# Reading a minibinder's interface with holo-ACP synthase

The starting design is a 92-residue helical minibinder that rests mainly on its helices 4 and 5 and the loop between them. Its target is holo-[acyl-carrier-protein] synthase from Candidatus Caldatribacterium, possibly just one domain of it.

Target: MSDGGAFVGVDVVEIARVARVLSLFGERFLRRLFSPEELAYYQGKGTRRWQEGVAALFASKEAVKKLFLQRGRSLGFRDITILHTSTGEPRVFVAQGDKVFRRISLSFSHSRDVVVAVAVGVVGGGKGSD

Starting design: DVFDRLEAEDFEALSDDEFEDALDTLERIQGRDPERAKRLIRRLARAAARKYDEKDPEKQRALVQLVEEGLKSNPGEGLNPLSILRALVPPN

The two are predicted to dock like this:
């Protein structure tokens, strides 16, 4: 047996900074970072919820990027997809991520002013299984 | 050595793929020399403004300001300047 280990990426995003980006560059800037399906989950719930949702997506993708960087893999935002289950839990999908981590888990939460996101990746159980 | 290569680059002259490669490389190595990395990120921001917003001086200035603010933030706080810059590179 070898220790596969667990790796962690964390990010914090100020919701007001997201609002500023939206004001300066509009939603077209965000479409380069996020898919329509990711954004649709947060639409129609009011401006505050929209800003919180975009901040959560941003923080989540940054946490995932930091996670993969520890394994030498640099990701773009469109390499990462954050969707939600019917009960609201976030699910993360990374293009070819299974070549780096066996499992990836994501959680995020917010206060009034910030969102924090945590991504955890577990590597395979053992080398030498060949 | 990798910093030497990046410092010698003419970022405005890079293709979209080469520009994205430079961002990826810098994101990987910035912890080795944060002050050199910050200087390179500022240069990349100016290059990105000219490459991708060349006819909009207000957006050029806003991009540079956003990157500068990100460089002054605590780690893990605010919008990551490399992620902002990467978002400007056209998808392909």

The binder's A62, L66, A87 and L88 cover a hydrophobic patch formed by the target's V21, L24, F25, F29 and L33. In the loop, binder L79 lies against target V13, R17, V21 and F58, while binder G76 and G78 make backbone hydrogen bonds with target V12. Binder N80 and S83 hydrogen-bond to target E62, and binder E27 and E69 form salt bridges with target K65 and R20, respectively.

All structures and outcomes here come from computation, not experiment. Each round changes the binder, starting from the current lead, the best design so far.

## The central loop and its flanking helices

If we make K72D+S83D, do we lose affinity? No, predicted affinity is kept. Position 72 has no stable target contact with either residue. Binder S83 hydrogen-bonds to target E62, whereas D83 puts a negative charge beside that glutamate and forms a salt bridge with target K65. Attraction and repulsion may roughly cancel. The starting design remains the current lead.

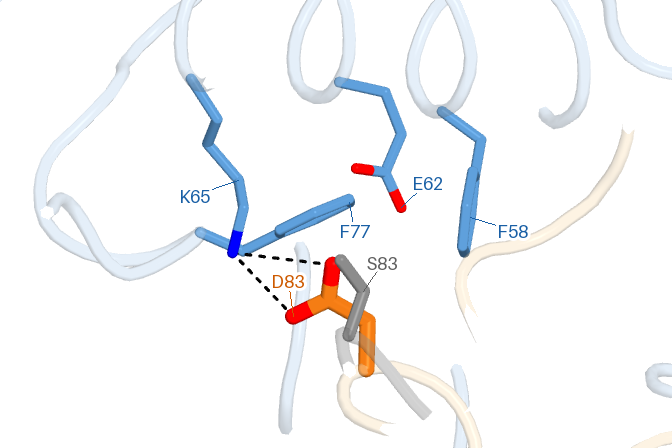
S83D near target F58, E62, K65 and F77, with the old side chain gray, the new one orange and target residues blue. Throughout, dashed lines are the polar contacts of just the one model drawn; the description keeps to bonds found in a majority of the models.

Is G76S a good idea or a bad one for binding? Neither, really: modelled binding holds steady. Serine keeps the hydrogen bond to target V12, which runs between backbones and needs no particular side chain. Binder S73 loses its hydrogen bond to target R17 at no evident cost. The change is not kept.

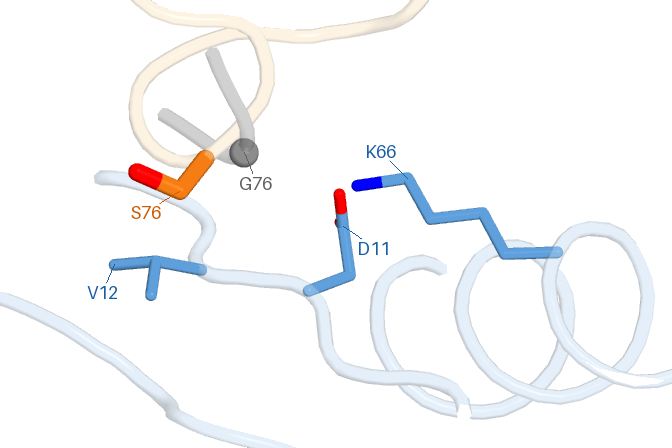
G76S with target D11, V12 and K66.

Which binds more strongly, A62P+E69D+I84L or the current lead? They look equivalent in the prediction. Binder P62 rests on target L24, as alanine does. The shorter D69 loses the salt bridge to target R20 and only grazes R17, while binder L84 reaches target V21, where isoleucine has no lasting contact. A loss and a gain could be offsetting each other. The lead stands.

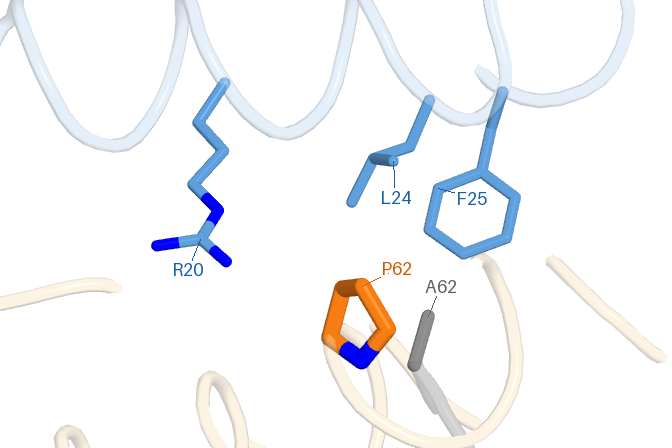
A62P with target R20, L24 and F25.

Is there any binding benefit from E69D+L79E+R86M? None; the set is a predicted liability and is dropped. Binder D69 keeps the bridge to target R20 this time, and M86 removes a positive charge near target K65. Binder E79 gains a salt bridge with target R17 but gives up leucine's packing on V13, V21 and F58, and neighboring binder N80 lets go of target E62. A carboxylate in a largely hydrophobic site is the likeliest problem, though it is not tested alone.

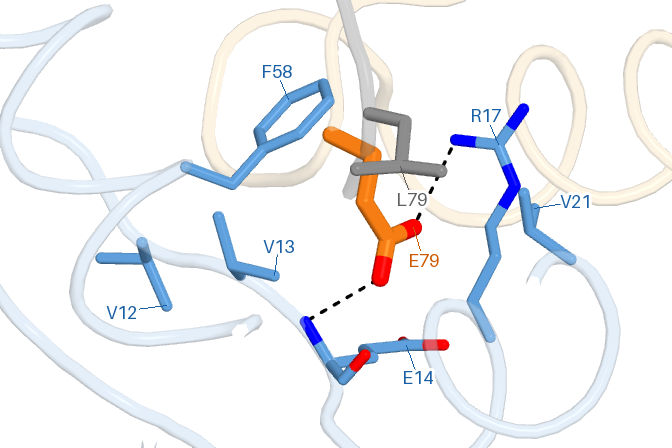
L79E with target V12, V13, E14, R17, V21 and F58.

Is binding better after D24E+K59E+L79V, or not? Not better; it is predicted to be unchanged, so the lead stays. Binder E24 settles against target S74, and E59 loses lysine's faint touch on target L24 and F25. Binder V79 retains only target F58, while binder I84 reaches target F29 and binder R86 hydrogen-bonds to target S74 and the L75 backbone. A smaller hydrophobic residue at 79 seems tolerable, at least alongside these gains.

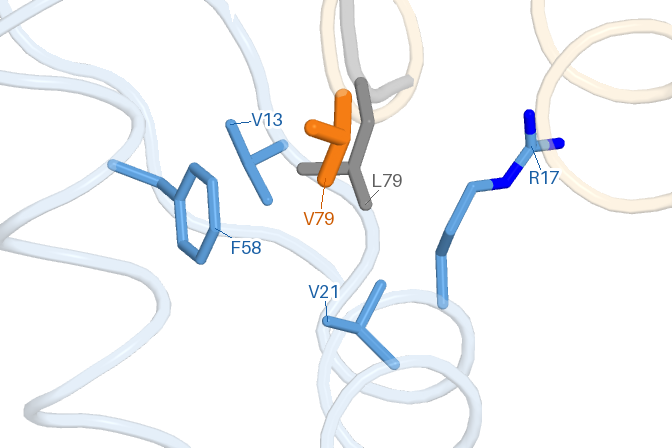
L79V with target V13, R17, V21 and F58.

## Polar positions around the edge

Can we order E27K+S73Y+R86K without worrying about losing binding? No, predicted binding drops sharply, and the variant is set aside. It has no reliable placement on the target, so its contacts cannot be read. In the lead, binder E27 pairs with target K65, which a lysine might repel. Tyrosine is far bulkier than the binder S73 that hydrogen-bonds to target R17, and K86 retains a positive charge near target K65. The blame cannot be divided among them.

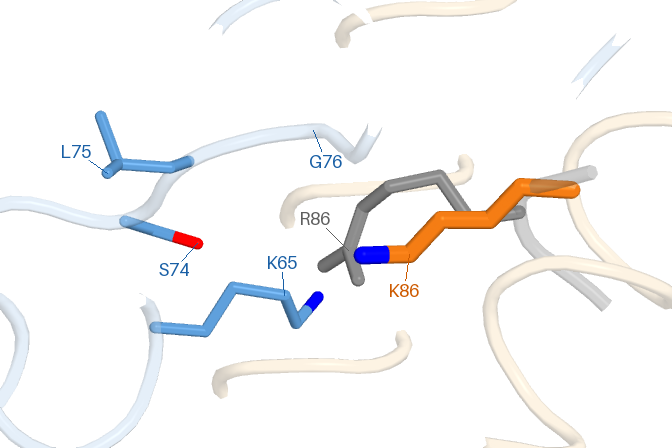
R86K, with the variant laid onto the earlier design's pose, near target K65, S74, L75 and G76.

If we make I41V+S83D, does affinity fall? No, computed affinity holds, and the lead is unchanged. Binder position 41, in helix 3, makes no regular contact with the target. Binder D83 again bridges to target K65, sits close to E62 and keeps its packing on F77, though binder N80 now loses target E62. With a different partner change, aspartate again looks like an even trade.

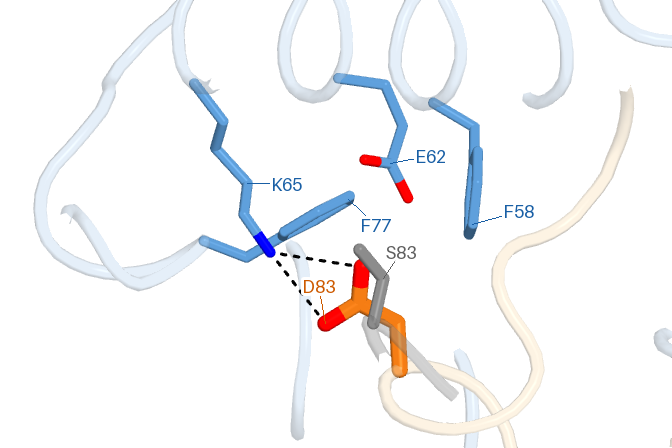
S83D with target F58, E62, K65 and F77.

G76D+V89M: good idea or bad idea for binding? Good idea: predicted affinity rises, and this becomes the current lead. Binder D76 exchanges the backbone bond with target V12 for a salt bridge with target K66, despite the nearby target D11. Binder M89 brushes target R32, which valine does not. The backbones of binder R86 and L88 gain hydrogen bonds to target R32 and R28, respectively, and binder E69 pairs with target R17. The interface appears to resettle, and neither change can take sole credit.

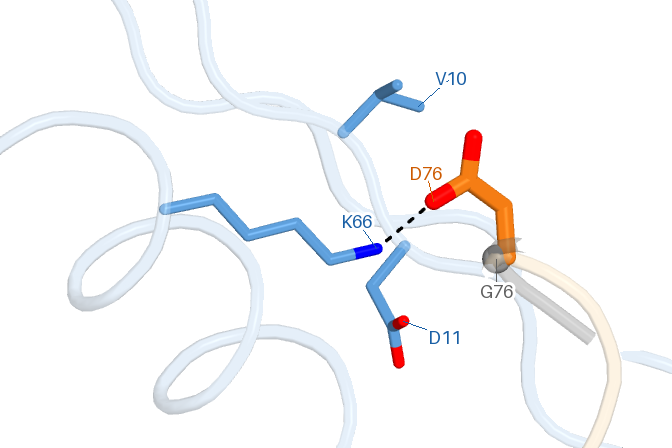
G76D with target V10, D11 and K66.

Rank D56S against the current lead: which binds more strongly? The lead does, by prediction, and it stays. Binder position 56 lies in a loop and has no persistent target contact either way. The only contact lost is the like-charge approach of binder E77 to target E14, so the contacts do not explain the drop. Aspartate may help shape the binder's own loop.

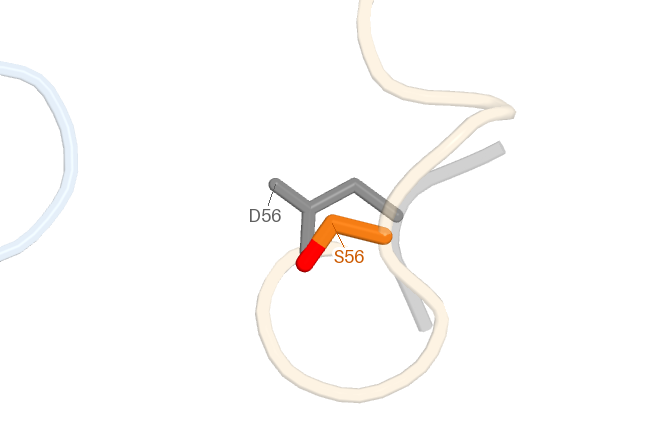
D56S, with no target residue close enough to be drawn.

Does K59F+S73E bring any binding benefit? No, it is expected to weaken binding and is discarded. Binder F59 keeps lysine's packing on target F25 and adds target R28, while E73 turns a hydrogen bond with target R17 into a salt bridge. Both look attractive locally. However, binder E69 loses target R17, binder E20 loses its bridge to target R32, and the binder L88 backbone loses target R28. The new residues may be displacing existing interactions.

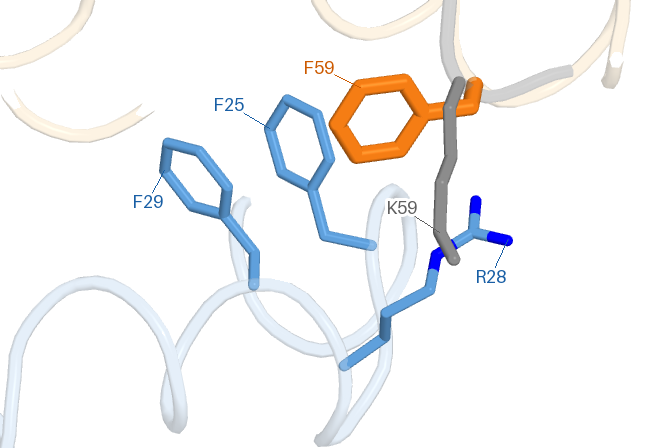
K59F, with the old binder laid onto the new pose, near target F25, R28 and F29.

## Helix 4 and the hydrophobic patch

Is binding better after A62F+E69W+L88E? No, it is predicted to be much worse, and the lead stands. The model finds no trustworthy arrangement of the pair. In the lead, the small binder A62 fits against target L24 and F25, binder E69 pairs with target R17, and binder L88 lies on target F25, R28 and F29. Crowding at 62, a lost salt bridge at 69 and a charge against aromatic rings at 88 are all plausible causes.

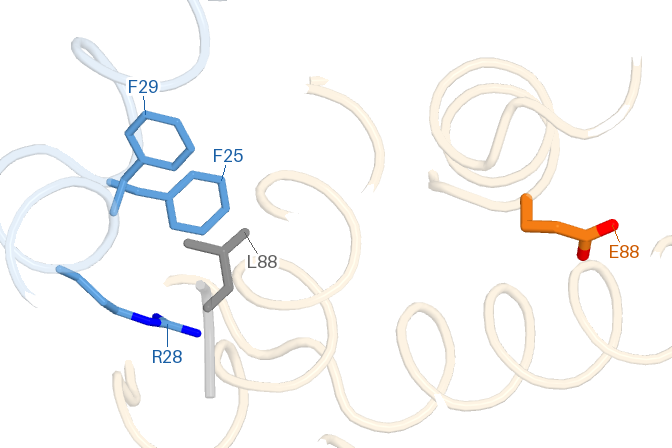
L88E, with the variant laid onto the earlier design's pose, near target F25, R28 and F29.

Is E58L+A62P safe to order without losing binding? No, computed binding falls steeply, so it is not kept. Binder L58 loses glutamate's glancing contact with target L24. Binder P62 keeps target L24 but loses F25, and binder L88 comes off target F29. Proline can distort a helix, yet A62P is part of the earlier neutral round with E69D and I84L. The damage may therefore depend on E58L or on the different background.

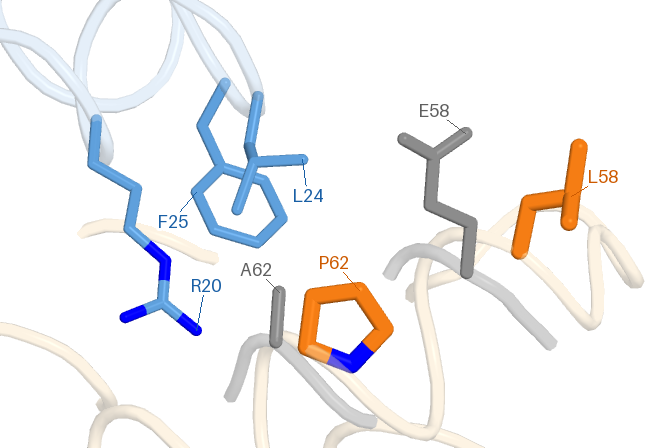
E58L+A62P with target R20, L24 and F25.

## Helix 5 and the loops

If we make I84L alone, do we lose affinity? No, we gain it in the prediction, and the variant becomes the current lead. Binder I84 has no stable target contact, while L84 packs against target V21 and F29. Leucine branches one carbon farther from the backbone, which probably lets it reach the patch. Binder A62 slips off target F25, but this single change still comes out ahead.

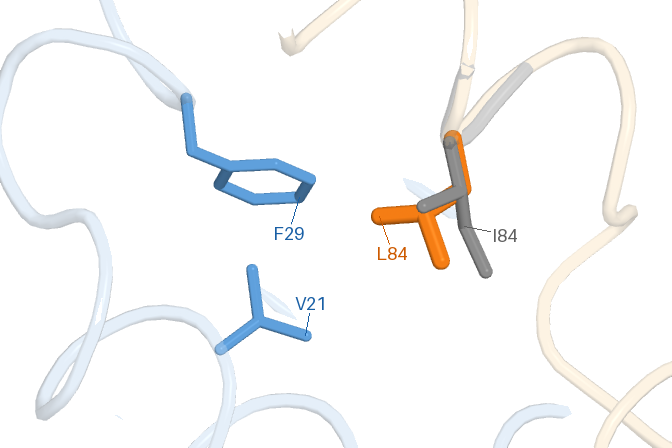
I84L with target V21 and F29.

Is E54P+E77R+R86M a good or a bad idea? A good one: modelled affinity rises, and all three changes are carried forward. Binder E77 only skims target V12 and E14, whereas R77 forms a salt bridge with E14. Position 54 stays clear of the target, and binder M86 preserves the backbone hydrogen bond to target R32. The charge reversal is the most visible explanation, though it is not isolated. R86M also appears in the weaker L79E variant, which adds to the suspicion on L79E there.

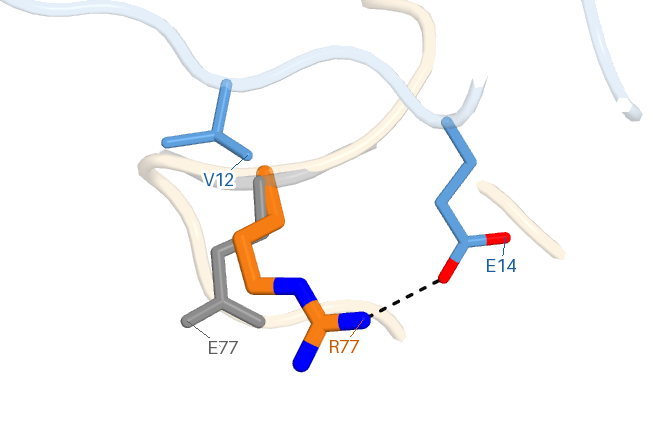
E77R with target V12 and E14.

Between P91V and the current lead, which binds more strongly? Neither; they are predicted to be about equal. Binder V91 lies against target R31 and R32, which proline only brushes. Contact between the binder's tail and these flexible side chains may be worth little. Proline stays.

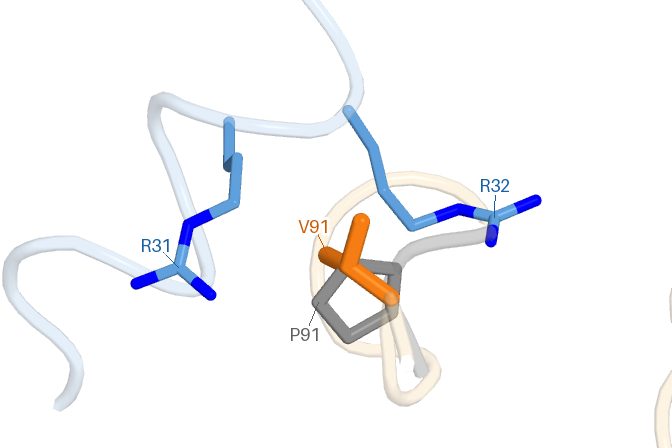
P91V with target R31 and R32.

Is there any benefit from L84I+A87L+L88M? None; the predicted loss is large, and the lead stays. Binder I84 gives up target V21 and F29, undoing the earlier gain, while M88 keeps leucine's contacts. Binder L87 adds target R32, F58 and F77 to alanine's F29 and L33, but binder N80 loses target E62. The reversal at 84 probably contributes, and the larger residue at 87 may wedge helix 5 out of place despite touching more.

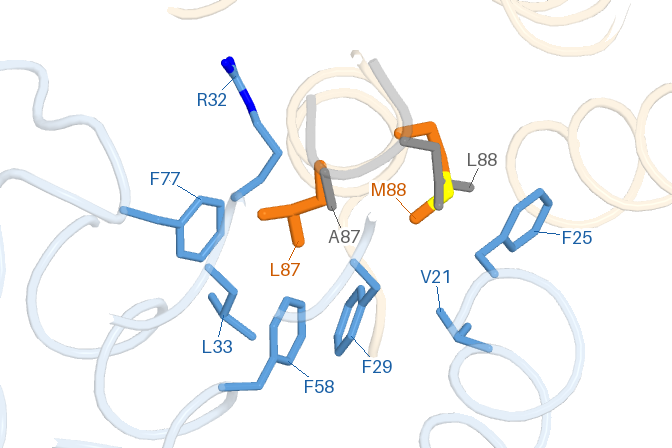
A87L+L88M with target V21, F25, F29, R32, L33, F58 and F77.

## What this target wants

The best design carries E54P+G76D+E77R+I84L+R86M+V89M. It has a confidently modelled interface and is predicted to bind far better than the start.

Final design: DVFDRLEAEDFEALSDDEFEDALDTLERIQGRDPERAKRLIRRLARAAARKYDPKDPEKQRALVQLVEEGLKSNPDRGLNPLSLLMALMPPN

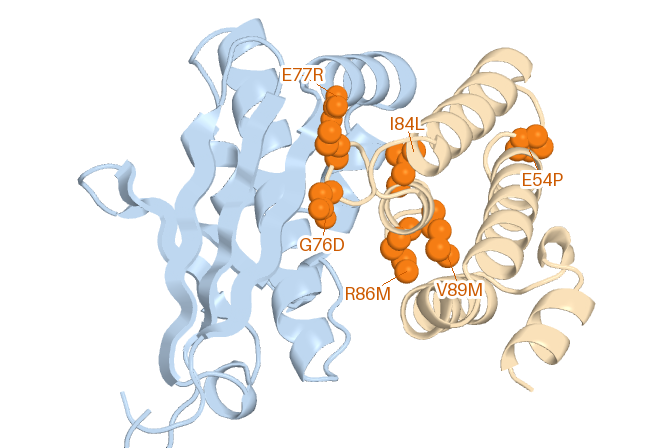
The whole final complex, with the target pale blue, the binder pale orange and side chains that differ from the start as orange spheres.

The predictions favor a closely fitted hydrophobic center. Binder L66, L84, A87 and L88 cover target V21, F25, F29 and L33, and binder L79 rests on target R17 and F58. Leucine at 84 has the clearest support because it is tested alone. Alanine at 62 and 87 looks the safer choice.

Around that center, they favor complementary charge: binder R77 with target E14, binder E69 with target R20, binder E27 with target K65, binder E20 with target R32, and binder D53 with target R28. Binder N80 and S83 offer neutral hydrogen bonds to target E62, and the binder backbone around the end of helix 5 holds target R28 and R32. Binder D76 and M89 arrive with a predicted gain, although the D76 salt bridge does not persist in the final model.

The predictions argue against replacing binder D56 with serine. Less certainly, since these changes come in groups, they argue against charge at binder 79 or 88, lysine at 27, and bulky residues at 62, 69, 73 or 87. An added contact is a poor guide unless the rest of the interface stays in place.